Designing a minibinder for an ATP-binding protein from Succinimonas

The starting design was a helical minibinder of 73 residues, and it could not be placed on its target with any confidence. That target was an ATP-binding protein from Succinimonas, or possibly one domain of it.

Target sequence: MIVEKEFNSDIESLNDIQDFISQTAKNCDIPENIILRLNICTDEIVSNIIKFSEARTLSLKFVSGDDGRSFCSISYIDNGKPFNPVTEAKELDTSVPLEDREEGGMGVFIVKKMTKSVTYERDGNLNIFTISI

Starting binder sequence: SMLVRALAASIIEMTPEEQSGLKKEMQEIAKEYPNDLIKLAEGLEKVVNKLPDLYRRRLLNYVEMMRILLAQQ

The predicted pose of the binder on its target:
């Protein structure tokens, strides 16, 4: 199953985005604890897009995993300026004392802990950030 | 402790006034229960429930995930 929906890239849309993810995942019989992971990951990823990509809109593409290896994948597609959270997460990981690290970078670290894979690509004028869970 | 830091980082998107007061409360709860994650989650939930709806649902998800991770240990 593939479902896509477009939202304004603003904080006021976060609850609507969470409702979209929750309803879509429930329709695919995804367990509630996995839906909670999806919502936490979505909050972190969308918050970063709102703060840093300066996009006006963003689209979420939900693809159900029905092969038994994953529950689903979600792509977060925005038309803002380039922003690669994977690169910034590496900077947080190894060489900076804890008290000097940016607290905002913790979100990408959490996303990596809660997912099977995280990828980023820039395709033309679009940022495409994809998680699989 | 990682989830507590992530929760504190998420409040950075709030106004400076909301952020300052909330961060202080969360830090005090984390100091009170450094080794009891169940009580930490309970304390953080009380703080999060005082927030406007715009932020409350998002932050309650983090608290619930903390509980789920504890139940899996």
């Amino acid at each position: 199953m593939i479902v896509e929906k477009e939202f304004n890239s603003d904080i006021e849309s976060l609850n609507d985005i969470q409702d979209f993810i929750s309803q879509t995942a429930k329709n695919c019989d995804i367990p509630e604890n996995i839906i909670l992971r999806l919502n936490i990951c979505t909050d972190e990823i969308v918050s970063n897009i709102i703060k840093f990509s300066e996009a006006r809109t963003l689209s979420l593409k939900f693809v159900s995993g029905d092969d038994g290896r994953s529950f689903c994948s979600i792509s977060y597609i925005d038309n803002g300026k380039p922003f690669n959270p994977v690169t910034e997460a590496k900077e947080l990981d190894t060489s900076v004392p804890l008290e000097d690290r940016e607290e905002g970078g913790m979100g990408v670290f959490i996303v990596k802990k809660m997912t099977k894979s995280v990828t980023y690509e820039r395709d033309g004028n679009l940022n495409i950030f994809t998680i699989s869970i | 402790s990682m989830l507590v830091r992530a929760l504190a980082a998420s409040i950075i998107e709030m106004t400076p006034e909301e952020q300052s007061g909330l961060k202080k409360e969360m830090q005090e709860i984390a100091k009170e229960y450094p080794n009891d994650l169940i009580k930490l989650a309970e304390g953080l939930e009380k703080v999060v429930n005082k927030l406007p709806d715009l932020y409350r649902r998002r932050l309650l998800n983090y608290v619930e995930m903390m509980r789920i991770l504890l139940a899996q240990q």

Every structure and every effect described here came from computational prediction, not measurement. Each trial edited the baseline, meaning the best binder so far, and was judged against it.

1. Ala8 to Ser, Glu13 to His and Ile68 to Val were together predicted to improve binding. The binder now had a defined pose, with His13, in helix 1, lying against the target's Ile11, Ser47, Ile50 and Lys51 and hydrogen bonding to the Ser47 backbone. Ser8 only grazed target Glu103, and Val68, in helix 4, target Leu36. All three were carried forward, their separate contributions unknown.

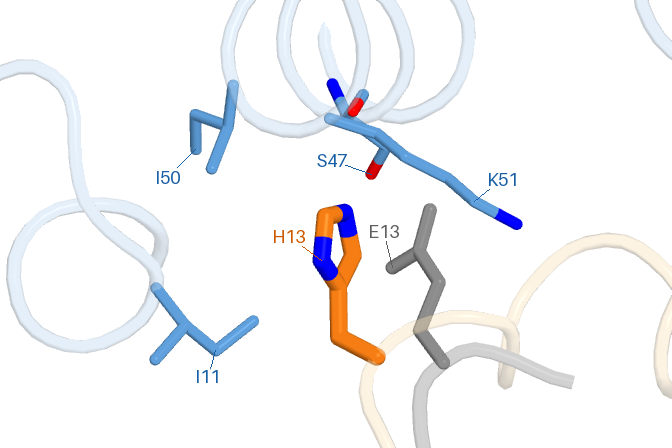
Glu13 to His, with the old side chain in gray, the new one in orange, and target Ile11, Ser47, Ile50 and Lys51 in blue. Throughout, dashed lines are the polar contacts of just the one model drawn; a bond that most other predictions lack is treated as absent in the text.

2. Arg57 to Ser, in helix 4, scored far below the baseline. The arginine had rested on target Asn15 and formed a salt bridge with target Asp19; with serine, the binder had no reliable placement. A short, neutral side chain cannot replace that charge pairing, which probably helped anchor the helix.

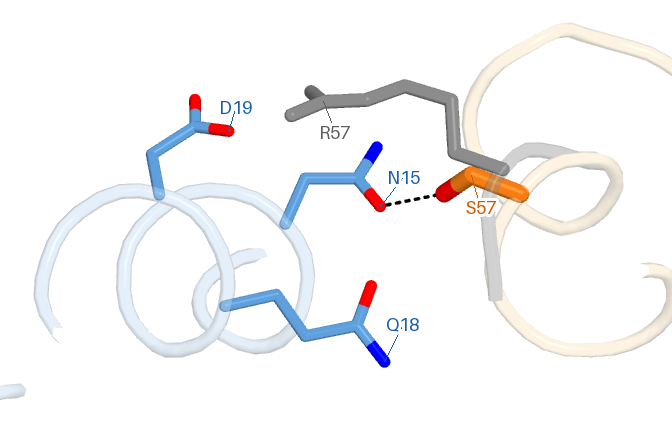
Arg57 to Ser, beside target Asn15, Gln18 and Asp19.

3. Ser10 to Thr, Leu54 to Tyr and Glu64 to Leu were predicted to be severely damaging. Ser10 had hydrogen bonded to target Glu44, the loop residue Leu54 had leaned on target Ile11, and Glu64 on target Leu36. The variant's position was too uncertain to show which edit was responsible.

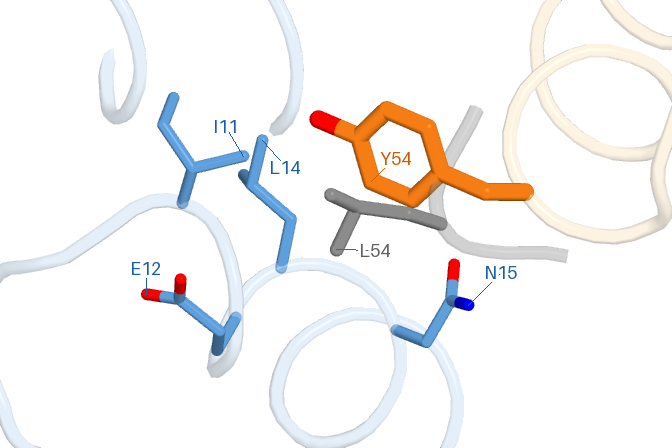
Leu54 to Tyr, with target Ile11, Glu12, Leu14 and Asn15.

4. Arg5 to Leu and Ala6 to Ile, both in helix 1, were favored by the calculation. Position 5 traded a salt bridge with target Glu102 for nonpolar packing against target Ile110. Ala6 had brushed target Met106 and Ile110, whereas Ile6 had no consistent partner. Covering hydrophobic surface may have been worth more than the ion pair, though neither edit was tested alone. Both entered the baseline.

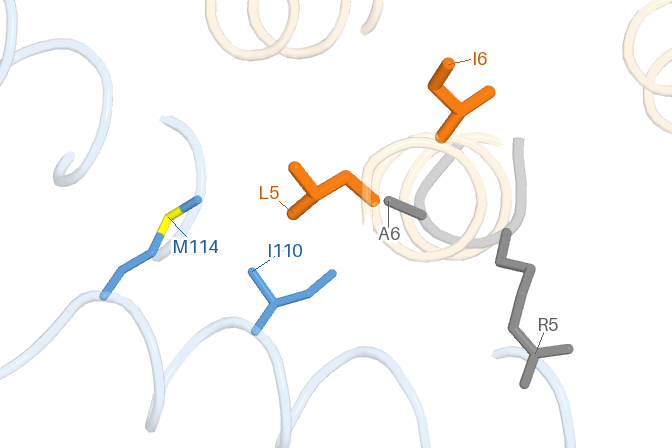
Arg5 to Leu and Ala6 to Ile near target Ile110 and Met114, with the old binder laid onto the new pose.

5. Ile11 to Val, Arg58 to Gln and Met65 to Leu were predicted to impair binding. In helix 4, Arg58 had packed against target Leu14 and Asp43, forming a salt bridge with the latter; neutral glutamine kept only the packing on Asp43. Leu65 retained methionine's contacts with target Leu36, Ile40 and Met114 but not Arg37, while binder position 11 skimmed target Glu103 either way. The pose also moved, and binder Tyr62 lost its hydrogen bond to Asp43.

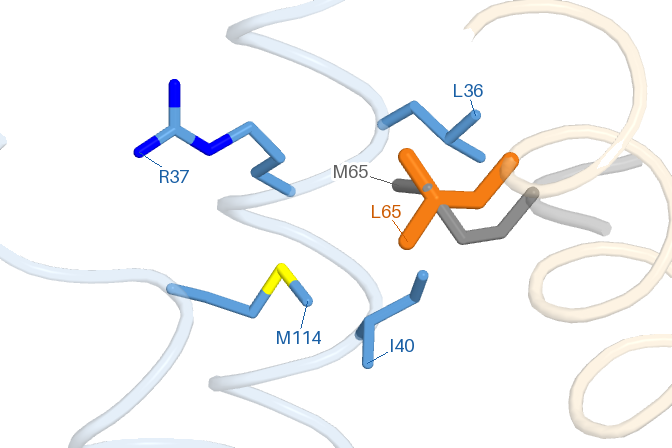
Met65 to Leu, among target Leu36, Arg37, Ile40 and Met114.

6. With Tyr55 to Phe and Arg58 to Leu, the design scored far below the baseline and could no longer be positioned confidently. Tyr55, in a loop, had made no lasting target contact, so the likelier cause was replacing Arg58, the positive partner of target Asp43, with a hydrocarbon.

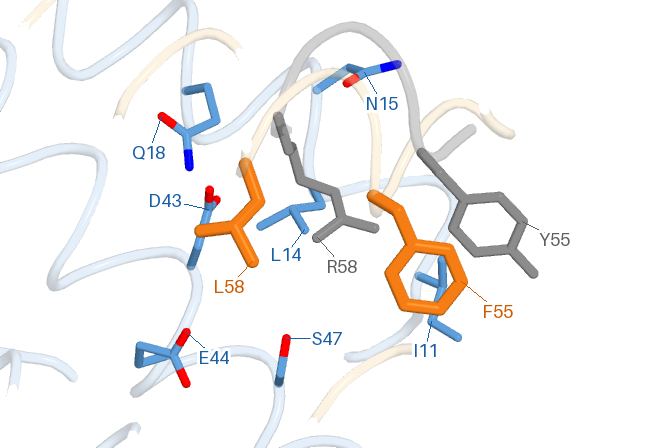
Arg58 to Leu and Tyr55 to Phe, with target residues including Leu14, Gln18 and Asp43.

7. Arg58 to Lys and Glu64 to Lys were disfavored by the calculation. Lys58 still touched target Asp43, but left target Leu14 and made its salt bridge with target Glu44 instead. Position 64 stayed on target Leu36. As the pose shifted, binder His13 lost target Ser47 and Ile50. Positive charge alone may not substitute for arginine's reach and shape, although the charge reversal at 64 could also have mattered.

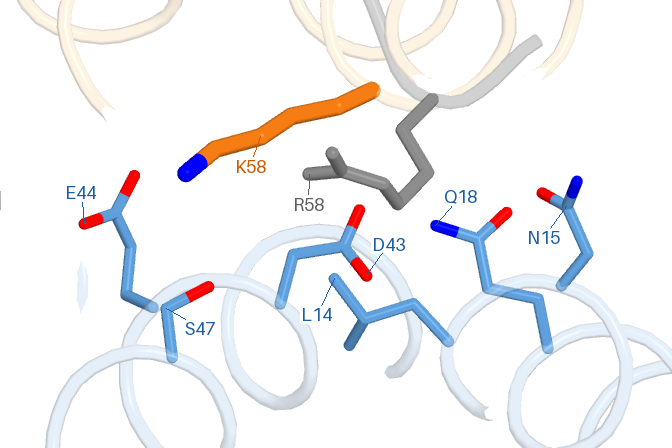
Arg58 to Lys, near target Leu14, Asp43 and Glu44.

8. Ser8 to Lys, Arg58 to His and Glu64 to Asn were predicted to be damaging. His58 hydrogen bonded to target Asn15, Gln18 and Asp43, but lacked the salt bridge. Position 8 remained marginal, and position 64 remained on target Leu36. Elsewhere, binder Tyr62 lost its hydrogen bond to Asp43, and binder Arg57 its packing on Asn15. The new hydrogen bonds apparently did not repay these losses.

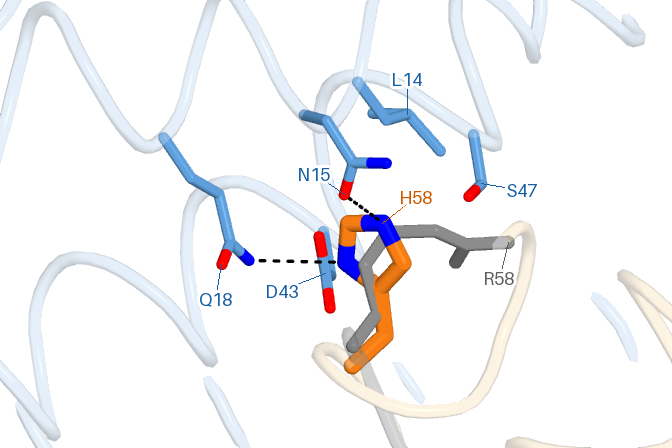
Arg58 to His, with target Leu14, Asn15, Gln18 and Asp43.

9. His13 to Glu, restoring the original residue, scored below the baseline. Glutamate kept the contact with target Ile11 but lost those with target Ser47 and Ile50, including the hydrogen bond to Ser47. The ring seemed to suit this partly nonpolar patch better than a carboxylate did.

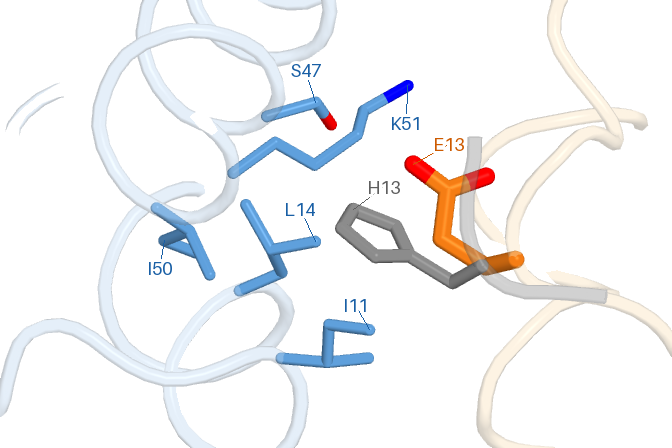
His13 to Glu, beside target Ile11, Ser47 and Ile50.

10. Met14 to Lys, in helix 1, was predicted to improve binding greatly. Methionine had held no steady contact, whereas lysine formed salt bridges with target Asp43 and Glu44 and a hydrogen bond to target Ser47, plausibly giving this acidic patch a well-placed countercharge. The binder resettled: Met2 met target Thr94, Leu3 met target Phe109 and Lys113, and His13 left target Ile11 and Ser47. Lys14 joined the baseline.

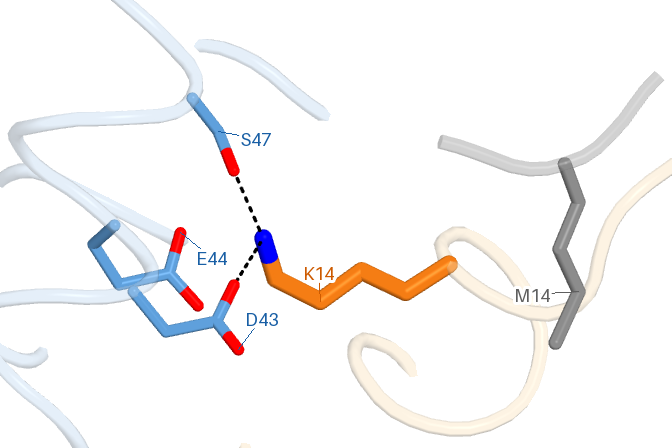
Met14 to Lys near target Asp43, Glu44 and Ser47, with the old binder laid onto the new pose.

11. Arg58 to His, Asn61 to Ser and Glu64 to Ile, all in helix 4, were disfavored by the calculation. His58 stayed on target Leu14, but lost target Gln18 and offered target Asp43 a hydrogen bond in place of a salt bridge. Ser61 only grazed target Leu36, where asparagine had packed, while Ile64 kept its contact there. Either weakened interaction could have contributed.

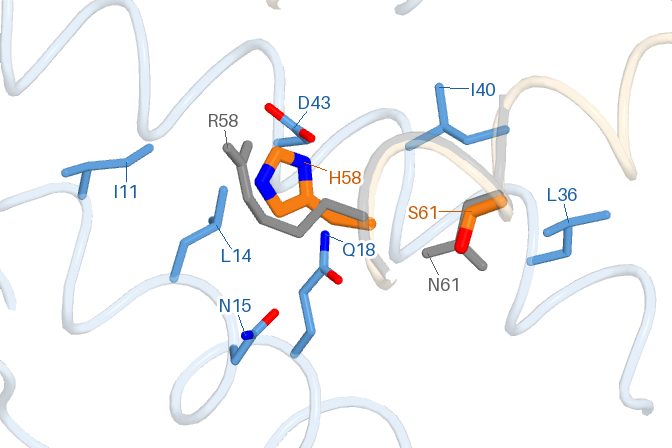
Arg58 to His and Asn61 to Ser, with target Leu14, Gln18, Leu36, Ile40 and Asp43.

12. Leu5 to Ala was predicted to be tolerated, scoring about level with the baseline. In the current pose both side chains rested on target Leu98, suggesting that leucine's bulk added little. The baseline kept Leu5.

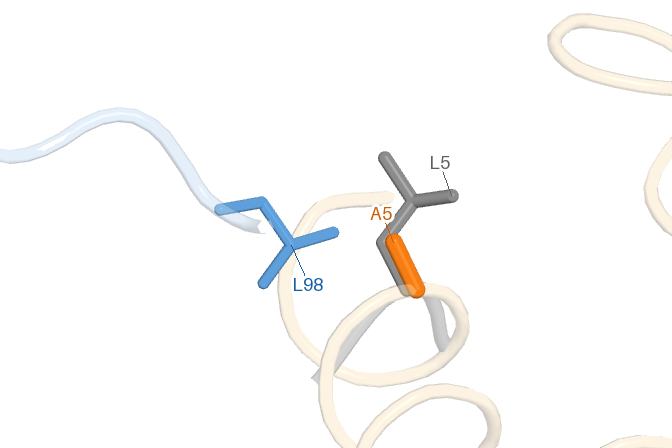
Leu5 to Ala, beside target Leu98.

13. Leu7 to Glu and Lys14 to Glu were predicted to impair binding severely. Glu7 left the hydrophobic target residues Ile110 and Met114 for target Leu98 and a salt bridge with target Arg101. Glu14 lost the bridges to target Asp43 and Glu44, merely brushing target Ile11 and Ser47. Repulsion from the acidic patch was a likely factor, alongside the lost nonpolar packing.

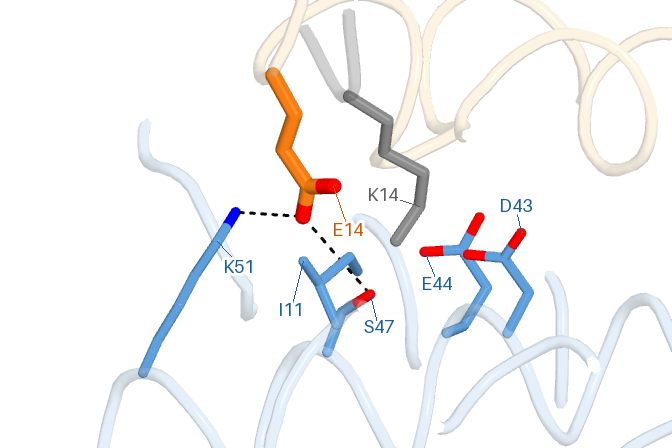
Lys14 to Glu, with target Ile11, Asp43, Glu44 and Ser47.

14. Ile6 to Ala with Lys14 to Met scored far below the baseline. Ile6 had by now nestled among target Leu92, Met106, Phe109 and Ile110, and Lys14 had held the acidic pair; neither replacement kept a stable contact. The pose changed, and binder Met2 and Leu3 lost their partners. New contacts, such as a hydrogen bond from binder Ser10 to target Asp43, evidently did not compensate.

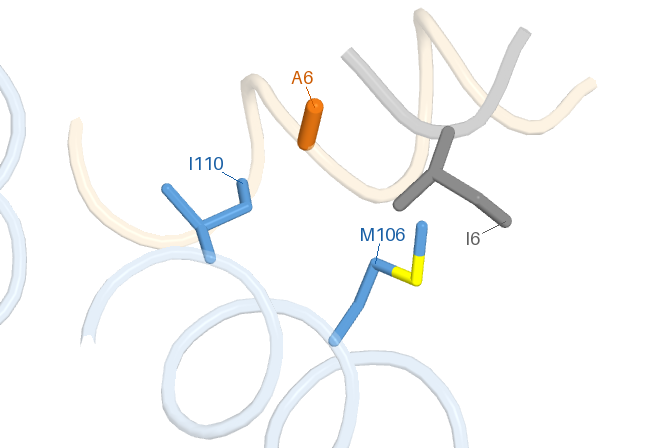
Ile6 to Ala near target Met106 and Ile110, with the old binder laid onto the new pose.

15. Leu3 to Ile and Val68 to Ala were predicted to leave binding essentially unchanged. Ile3 added target Ile110 and Met114 to leucine's contacts with target Phe109 and Lys113, while Ala68 gave up a faint touch on target Leu36. The broader packing brought no net gain, and neither edit was kept.

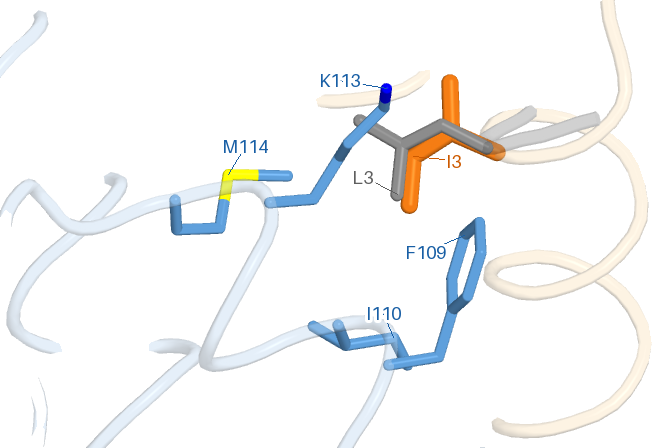
Leu3 to Ile, among target Phe109, Ile110, Lys113 and Met114.

16. Lys14 to Met, Leu54 to Phe and Arg58 to Glu were strongly disfavored by the calculation, and no dependable pose emerged. Both positive partners of target Asp43 were gone, one replaced by a like charge, which offered a plausible explanation. Enlarging Leu54, which had lain against target Ile11 and Glu12, may have added to the cost.

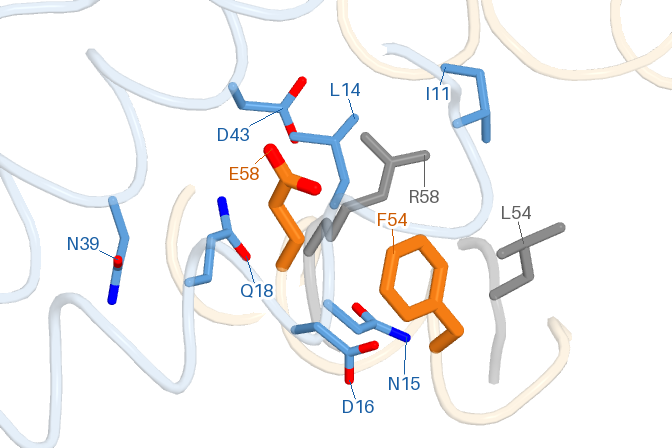
Arg58 to Glu and Leu54 to Phe near target Ile11, Leu14, Gln18 and Asp43, with the variant laid onto the earlier design's pose.

17. Ala9 to Leu, His13 to Glu and Arg57 to Leu were predicted to be highly damaging. Leu9 kept target Leu98 and Met106 and reached target Arg101, while Glu13 exchanged packing on target Glu103 for a hydrogen bond to the backbone of target Gly104. Leu57 lost target Asn15 and the salt bridge to target Asp19, and binder Leu3 came away from target Phe109 and Lys113. The earlier single edits pointed to positions 57 and 13, without clearing Leu9.

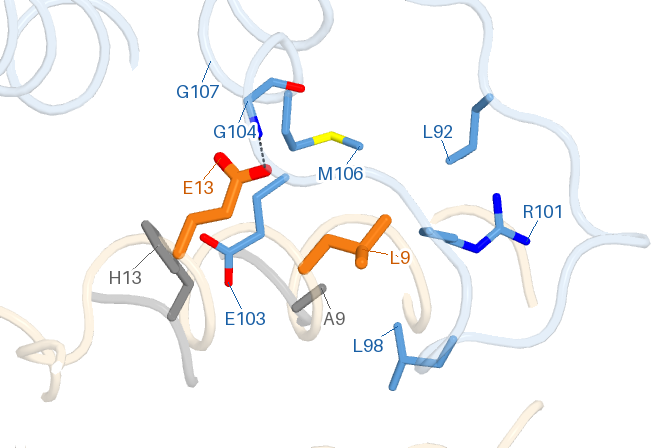
Ala9 to Leu and His13 to Glu, with target Leu98, Arg101, Glu103, Gly104 and Met106.

The best design was the one from trial 10, carrying Arg5 to Leu, Ala6 to Ile, Ala8 to Ser, Glu13 to His, Met14 to Lys and Ile68 to Val. It scored far above the start, and its interface was predicted with confidence.

Final binder sequence: SMLVLILSASIIHKTPEEQSGLKKEMQEIAKEYPNDLIKLAEGLEKVVNKLPDLYRRRLLNYVEMMRVLLAQQ

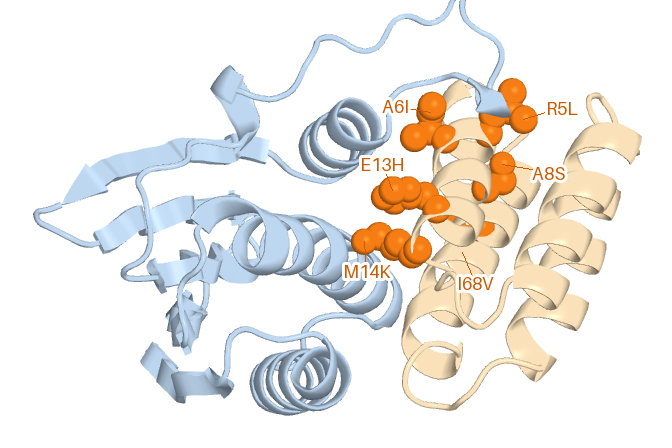
The final complex, with the target in pale blue, the binder in pale orange, and side chains that differ from the start as orange spheres.

Above all, the predictions favored long, positive binder side chains facing the target's acids: Lys14 at Asp43 and Glu44, Arg57 at Asp19, and Arg58 at Asp43. Single edits supported the first two. Every design replacing Arg58 also fell behind, even with lysine, though each carried other edits.

Around those charges, the favored model used nonpolar packing. Binder Leu3, Ile6, Leu7 and Ala9 covered the target surface around Leu98, Met106, Phe109, Ile110 and Met114; binder Tyr62 and Met65 covered the region of target Leu36 and Ile40; and binder Leu54 rested on target Ile11. Binder positions 3, 5 and 68 tolerated the other nonpolar residues tried. The predictions argued against neutralizing or reversing the positive anchors, against glutamate at binder position 13, and, less certainly, against shrinking Ile6 or putting a charge in place of Leu7.